# Nanobody replacements at the interface with human NLRP4

The target was human NACHT, LRR and PYD domains-containing protein 4 (NLRP4).

Target sequence: GSMAASFFSDFGLMWYLEELKKEEFRKFKEHLKQMTLQLELKQIPWTEVKKASREELANLLIKHYEEQQAWNITLRIFQKMDRKDLCMKVMRERTGYTKTYQAHAKQKFSRLE

Starting nanobody, numbered sequentially like the target: QVQLQESGGGLVQAGGSLRLSCAASGRTSSIRYMGWFRKAPGKEREFVAAINWPSGKTYYADSVKGRFAFSRDNAKNTVYLQMNSLKPEDTAVYYCVARVYDDDSDDPSGSKDYWGQGTQVTVSS

The predicted pose of the binder on its target:
Amino acid sequence: GSMAASFFSDFGLMWYLEELKKEEFRKFKEHLKQMTLQLELKQIPWTEVKKASREELANLLIKHYEEQQAWNITLRIFQKMDRKDLCMKVMRERTGYTKTYQAHAKQKFSRLE
Amino acid sequence: QVQLQESGGGLVQAGGSLRLSCAASGRTSSIRYMGWFRKAPGKEREFVAAINWPSGKTYYADSVKGRFAFSRDNAKNTVYLQMNSLKPEDTAVYYCVARVYDDDSDDPSGSKDYWGQGTQVTVSS
Repeated sequence: GSMAASFFSDFGLMWYLEELKKEEFRKFKEHLKQMTLQLELKQIPWTEVKKASREELANLLIKHYEEQQAWNITLRIFQKMDRKDLCMKVMRERTGYTKTYQAHAKQKFSRLE
Repeated sequence: QVQLQESGGGLVQAGGSLRLSCAASGRTSSIRYMGWFRKAPGKEREFVAAINWPSGKTYYADSVKGRFAFSRDNAKNTVYLQMNSLKPEDTAVYYCVARVYDDDSDDPSGSKDYWGQGTQVTVSS
């Protein structure tokens, strides 16, 4: 069960954050702050988020929100940043777990709009 | 500009072992990560394993943890993937990837991925 569901835990989140350019990564952090406040989620201290590398931020997201929620948050931010190409890339590259997760994310994303 | 050459694929019985190699050439000093993805017929390409080149930290997909082991030879700019206890589900074309930053900073403006041609691994029951 958890093997397929957690393929992202070791590498995947960081791998896709690395596809954000410098300014996009800065905007990702700002979106993270806003979205987690709006959703009333536990906050990662801003000082830690602001200084984090892509690898460090991926680790922080998984540590604070666990894998599934960390991915949900990340994909929502990609969508808000007009980076649906990254959402689709995740879906193509992680077929088993990603397909199931993407179905739930589409339902949640449609309710946010 | 980085070129990658995979080798070591082949046919093996379930429970067997193979060792994949990926030799990097070109402007290899800028490589930040090297890794392996695989694509099985009818499936999308999936992550297998990677290494952060400067730190040496390795990452594995849950499906291969404990069975696959990453190693490297810095002098040859080569990474290896030792694959043990192979299962029919491991059958795929395995691709090596190198991620290179657009600049040399710790907070790059972007990155670029270079892919090998792939090497076939077939695990028979």

All structures and outcomes described here were computed from models of the interface, not measured.

## Tyrosine and aspartate contacts in the CDR loops

The first mutant combined Y59N and D107T. The binder's Tyr59, in CDR2, lay against target Asp10, Phe11 and Met14 and hydrogen-bonded to Glu55. Its Asp107, in CDR3, touched target Lys22 and formed a salt bridge with Arg54. Modeling suggested that the pair loosened binding relative to the starting design. The mutant could not be placed reliably on the target. Losing either the ring or the charge could have been responsible.

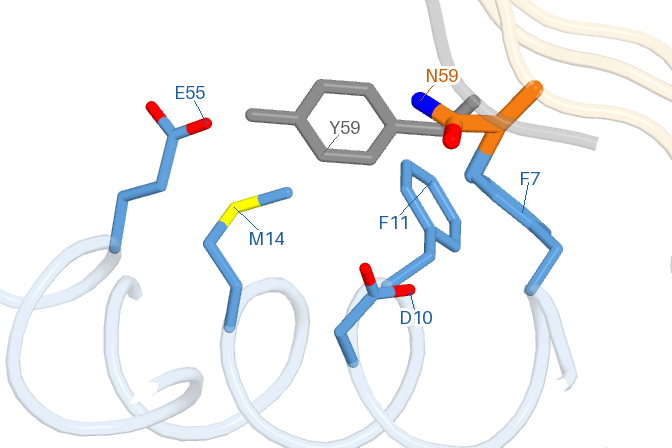
Y59N near target Asp10, Phe11, Met14 and Glu55, with the old side chain gray, the new one orange and target residues blue. Dashes in these pictures mark polar contacts in a single prediction; some don't hold up in repeat predictions, and the text doesn't count them.

Y33G removed a CDR1 side chain that rested on target Met14, Trp15 and Glu18 and hydrogen-bonded to Glu18. It was expected to weaken binding greatly. No trustworthy binding position emerged. Glycine probably left the nonpolar surface of Met14 and Trp15 uncovered, and it may also have made the loop more flexible.

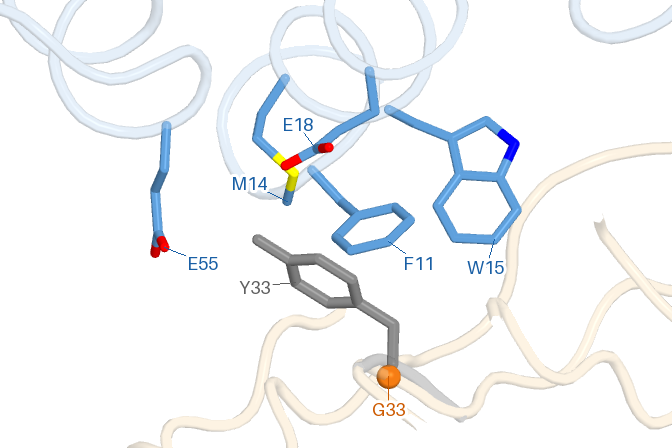
Y33G laid onto the earlier pose, near target Met14, Trp15 and Glu18.

D107Y changed only the binder aspartate that met target Lys22 and Arg54. This mutant was predicted to bind more weakly than the starting design. Its placement was uncertain, but a neutral tyrosine cannot form a salt bridge, so the negative charge plausibly helped beside these basic residues.

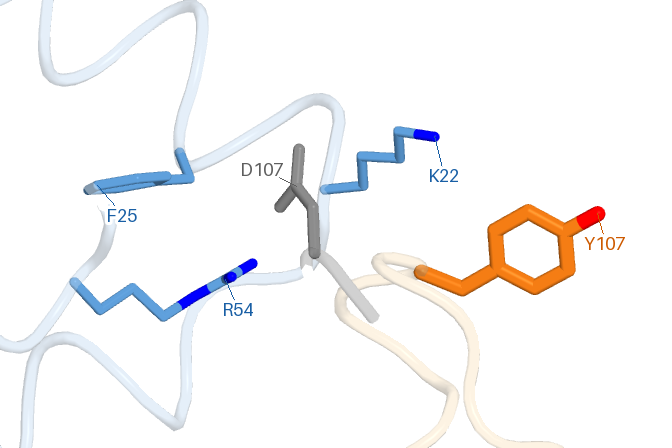
D107Y laid onto the earlier pose, near target Lys22, Phe25 and Arg54.

Y59E and Y101F came together. Binder Tyr59 covered the target's Phe11 and Met14 patch, while Tyr101 in CDR3 leaned on target Glu18 and hydrogen-bonded to it. Their computed effect was to reduce binding sharply, and the complex was poorly defined. Glutamate would bring a negative charge toward target Asp10 and Glu55, and phenylalanine lacks the hydrogen-bonding hydroxyl. Either could have hurt.

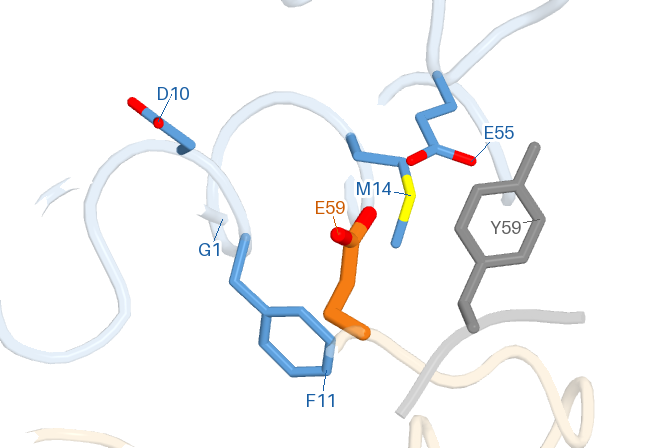
Y59E near target Asp10, Phe11, Met14 and Glu55.

## CDR3 and CDR1 along the target's Trp15 to Lys22 stretch

P108D replaced a CDR3 proline whose backbone hydrogen-bonded to target Arg54. In the model, it made the binder neither appreciably more nor less sticky, and it was not kept. The binder shifted, leaving Asp108 only grazing target Lys21, Lys22 and Glu23. Binder Tyr33 lost its hydrogen bond to target Glu18, and binder Asp62 left target Ser6. Apparently, neither the proline nor that hydrogen bond was indispensable.

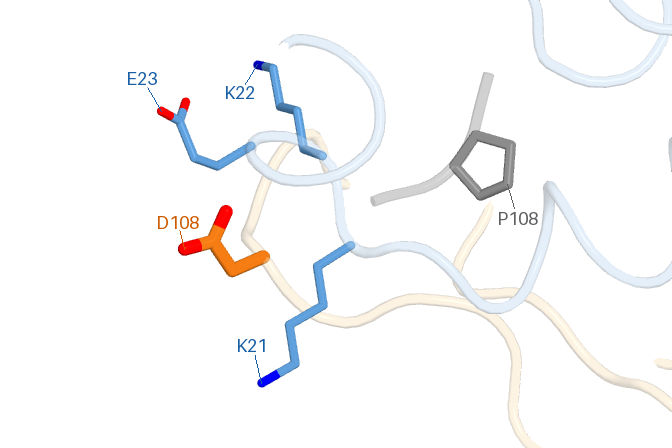
P108D near target Lys21, Lys22 and Glu23, with the old binder laid onto the new pose.

R99Y and S109Y both altered CDR3. Binder Arg99 lay against target Trp15, hydrogen-bonded to its backbone and formed a salt bridge with Glu19, though it also sat near the like-charged Lys89. Binder Ser109 only brushed target Lys21 and Lys22. The pair was predicted to weaken the interaction severely, and gave no dependable arrangement. Losing the charge that faced Glu19 was a plausible cause, although added bulk at 109 could have contributed.

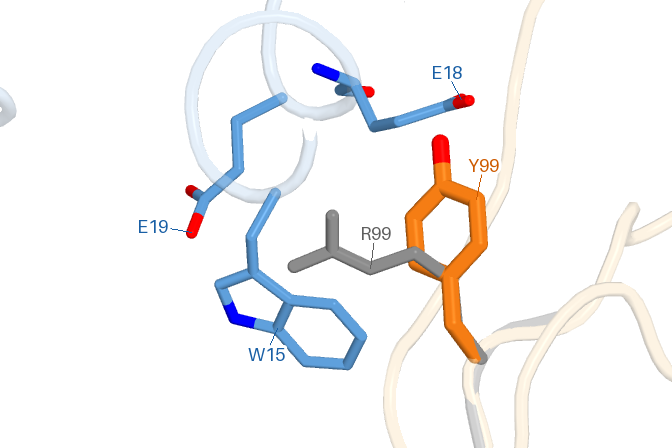
R99Y laid onto the earlier pose, near target Trp15, Glu18 and Glu19.

The next mutant joined Y33V and P108A. Binder Tyr33 contacted target Met14, Trp15 and Glu18, and the Pro108 backbone bonded to target Arg54. The modeled complex suggested tighter binding, so this became the best design so far. Val33 still covered Met14 and Trp15, while Ala108 only skimmed target Lys21 and Lys22.

The binder also shifted. Its Arg32 gained a salt bridge with target Glu18, its Glu46 reached target Met3, and its Asn52 reached target Glu55. In exchange, binder Phe37, Glu44 and Ser111 lost contacts with target Trp15, Arg92 and the Glu18 backbone, respectively. Valine may have preserved the nonpolar cover that glycine could not, while making room for Arg32, but its effect could not be separated from alanine's.

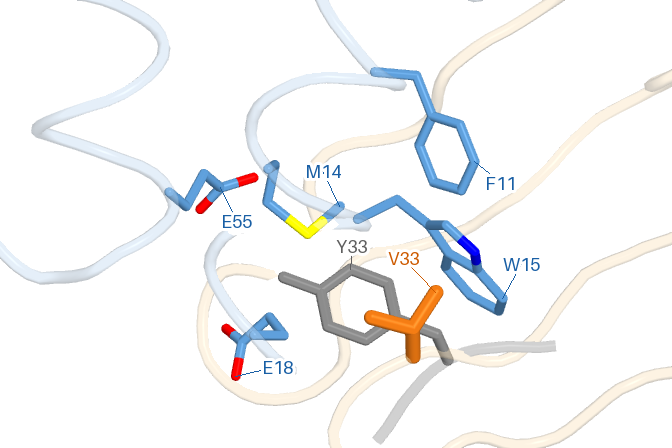
Y33V near target Phe11, Met14, Trp15 and Glu18.

Y101N was made on this new background, where binder Tyr101 hydrogen-bonded to target Arg54 and to both the side chain and backbone of Glu18. The replacement was expected to improve binding and was carried forward. Asn101 hydrogen-bonded to the backbones of target Glu18 and Leu20 and touched Lys21. Binder Val33 gained contact with Glu18, Asn52 hydrogen-bonded to it, and Asp103 bonded to the target's Lys22 backbone. The compact amide seemed to suit this exposed backbone and may have let its neighbors approach more closely.

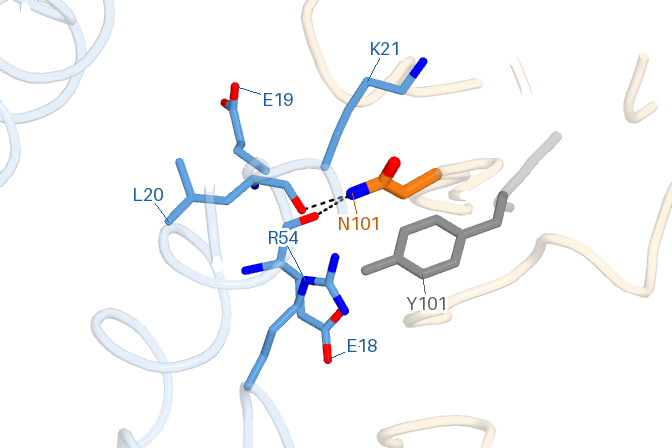
Y101N near target Glu18, Leu20, Lys21 and Arg54.

## Tyr59 and the polar side chains of CDR3

Y59K was paired with R99N. Binder Tyr59 now lay across target Asp10, Phe11, Met14 and Glu55, still hydrogen-bonding to Glu55. Binder Arg99 ran along target Trp15, Glu18 and Glu19, keeping its backbone hydrogen bond and salt bridge. This mutant was predicted to bind far more weakly than the best design so far, and had no reliable placement. Lysine might seem suited to the nearby acids, but it lacks a broad ring, and asparagine lacks arginine's reach and charge. Either loss could have mattered.

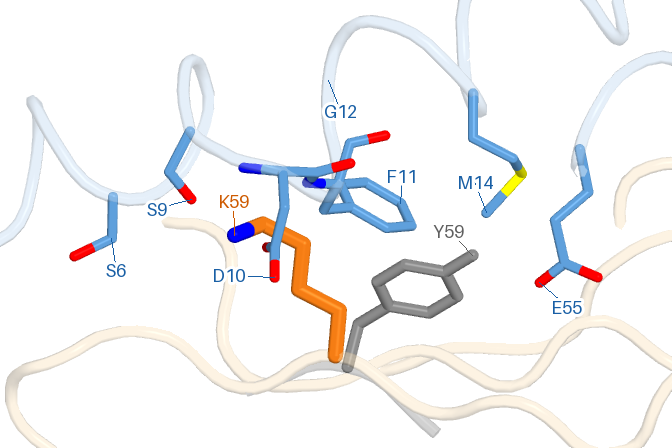
Y59K laid onto the earlier pose, near target Asp10, Phe11, Met14 and Glu55.

Y59H and S111Y changed the same binder tyrosine, over target Phe11 and Met14, along with a CDR3 serine touching target Glu19. Their modeled effect was a large reduction in binding. Where the binder sat was unclear. Histidine's smaller, more polar ring may have covered the patch poorly, or tyrosine may have crowded Glu19.

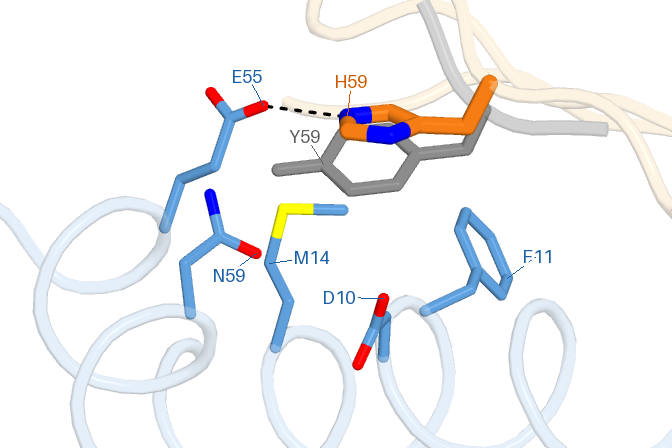
Y59H near target Asp10, Phe11, Met14 and Glu55.

D102W and D103R replaced adjacent CDR3 aspartates. Asp102 made only glancing contact with target Lys21, whereas Asp103 touched target Lys22, hydrogen-bonded to its backbone and formed a salt bridge with Arg54. The pair was predicted to make the binder less sticky. Neither new residue stayed in contact with the target. As the binder moved, its Phe37 reached target Met3, but Val33 and Asn52 lost contacts with target Glu18, and Tyr59 no longer rested against target Glu55. Repulsion between the new arginine and the target's basic residues was a reasonable explanation, though tryptophan's part was unresolved.

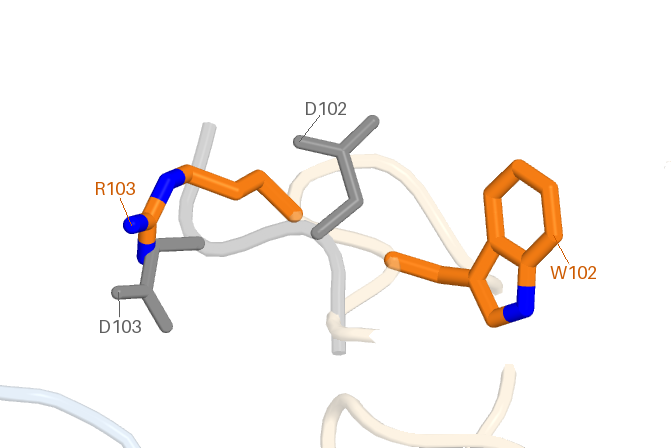
D103R and D102W, with the old binder laid onto the new pose and no target residue close enough to draw.

S111L and D113Q lay further along CDR3, where Ser111 touched target Glu19 and Asp113 lightly brushed target Trp15 and Lys89. Together they were computed to weaken the interaction greatly. Leu111 met Glu18 instead, and Gln113 rested on Trp15. The binder shifted, and its Arg32, Val33 and Asn52 each lost a contact with Glu18. The larger side chains may have displaced this network, at a cost their own contacts did not repay.

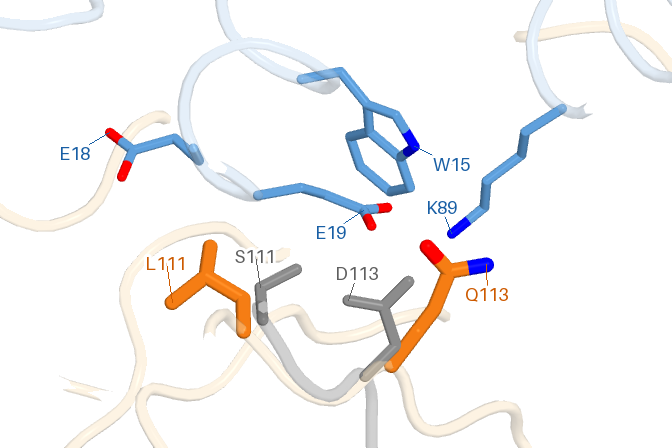
D113Q and S111L near target Trp15, Glu18, Glu19 and Lys89.

## CDR2 around target Glu55, and its CDR3 partners

Y59N returned alongside N101A. Binder Tyr59 spanned the target patch from Phe11 to Glu55, and binder Asn101 bonded to the backbones of target Glu18 and Leu20. Modeling suggested much looser binding than for the best design so far, with no convincing arrangement of the complex. Alanine cannot make side-chain hydrogen bonds, so this mutant probably gave up both backbone recognition and aromatic cover.

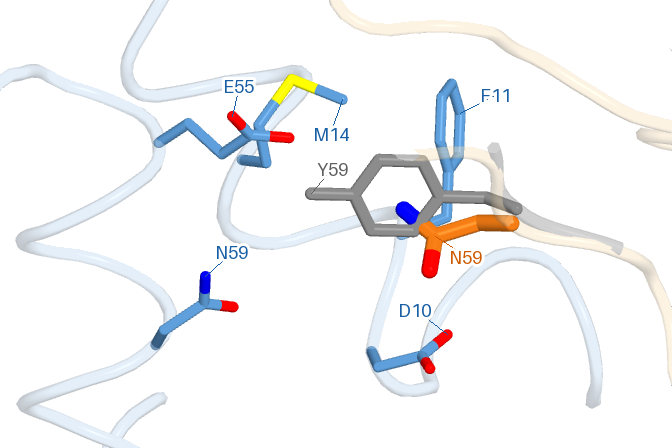
Y59N laid onto the earlier pose, near target Asp10, Phe11, Met14 and Glu55.

K57F and Y59S both changed CDR2. Binder Lys57 leaned on target Glu55, which Tyr59 also contacted along with Asp10, Phe11 and Met14. The pair was expected to weaken binding markedly, and the binder's position was again uncertain. Serine keeps a hydroxyl but probably could not span the patch. Phenylalanine at 57 did not make up for this and may have added its own penalty.

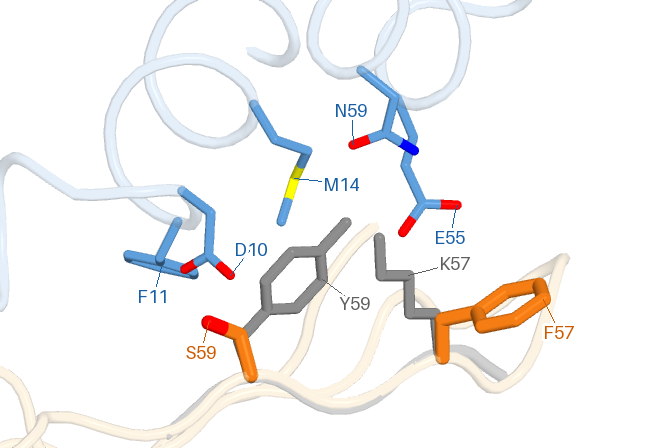
Y59S and K57F laid onto the earlier pose, near target Phe11, Met14 and Glu55.

S55H replaced a CDR2 serine that hydrogen-bonded to the target's Glu55. This mutant was predicted to bind much more weakly. No credible placement was found. Histidine can also donate a hydrogen bond, so its greater size or different geometry was the likelier problem.

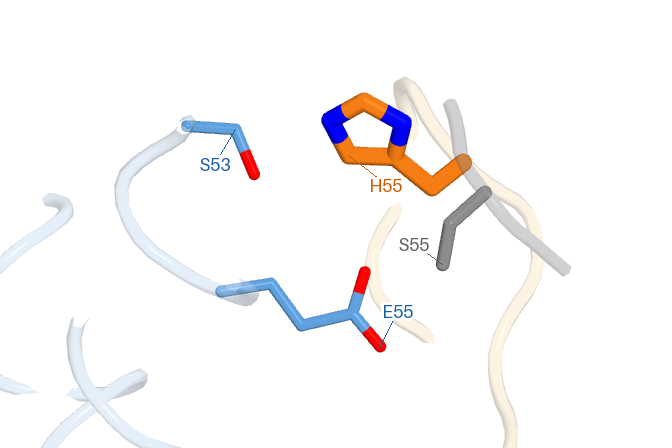
S55H near target Ser53 and Glu55.

K57L was combined with R99K. Binder Lys57 touched target Glu55, while binder Arg99 lay along target Trp15, Glu18 and Glu19, bonding to the Trp15 backbone and pairing with Glu19. The computed effect was improved binding, and both replacements were kept. Leu57 still touched Glu55, and Lys99 reproduced arginine's contacts, including its proximity to target Lys89. Binder Phe47 lost contact with target Phe7, and binder Asp113 came near the like-charged target Glu93. These contacts did not explain the gain, and neither replacement could be credited alone.

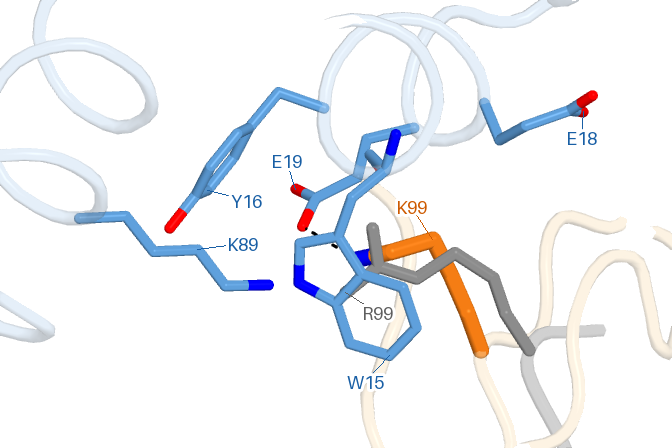
R99K near target Trp15, Glu18, Glu19 and Lys89.

## What the target wants from a binder

The best design overall carried Y33V, K57L, R99K, Y101N and P108A. It was predicted to bind far better than the starting nanobody, with a confidently modeled interface.

Final sequence: QVQLQESGGGLVQAGGSLRLSCAASGRTSSIRVMGWFRKAPGKEREFVAAINWPSGLTYYADSVKGRFAFSRDNAKNTVYLQMNSLKPEDTAVYYCVAKVNDDDSDDASGSKDYWGQGTQVTVSS

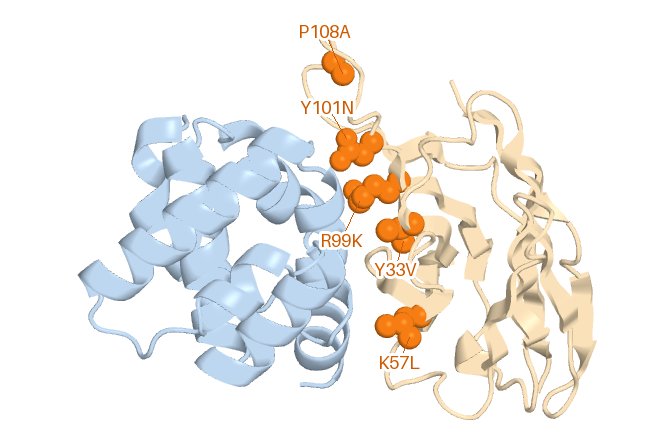
The whole final complex, with the target pale blue, the binder pale orange and side chains that differ from the start as orange spheres.

The predictions favored nonpolar cover over target Phe11, Met14 and Trp15, supplied by binder Val33, Phe37, Phe47, Ala50, Tyr59 and Val97. Position 33 accepted valine but not glycine. Every mutant that lost Tyr59 fared worse, although each also carried a second replacement.

Around that patch, the models favored closely fitted polar groups. Binder Arg32 and Asn52 engaged target Glu18, a long positive side chain at 99 faced target Glu19, and a compact asparagine at 101 recognized the target backbone. Target Glu55 was met by a small hydroxyl at binder position 55, with leucine accepted at 57. Aspartates in CDR3 appeared to suit target Lys22 and Arg54, while position 108 was tolerant.

The predictions argued against extra bulk at binder position 55 and, less directly because the replacements came in pairs, against enlarging 111, neutralizing 99, reversing the charge at 103 or disturbing the contacts around target Glu18.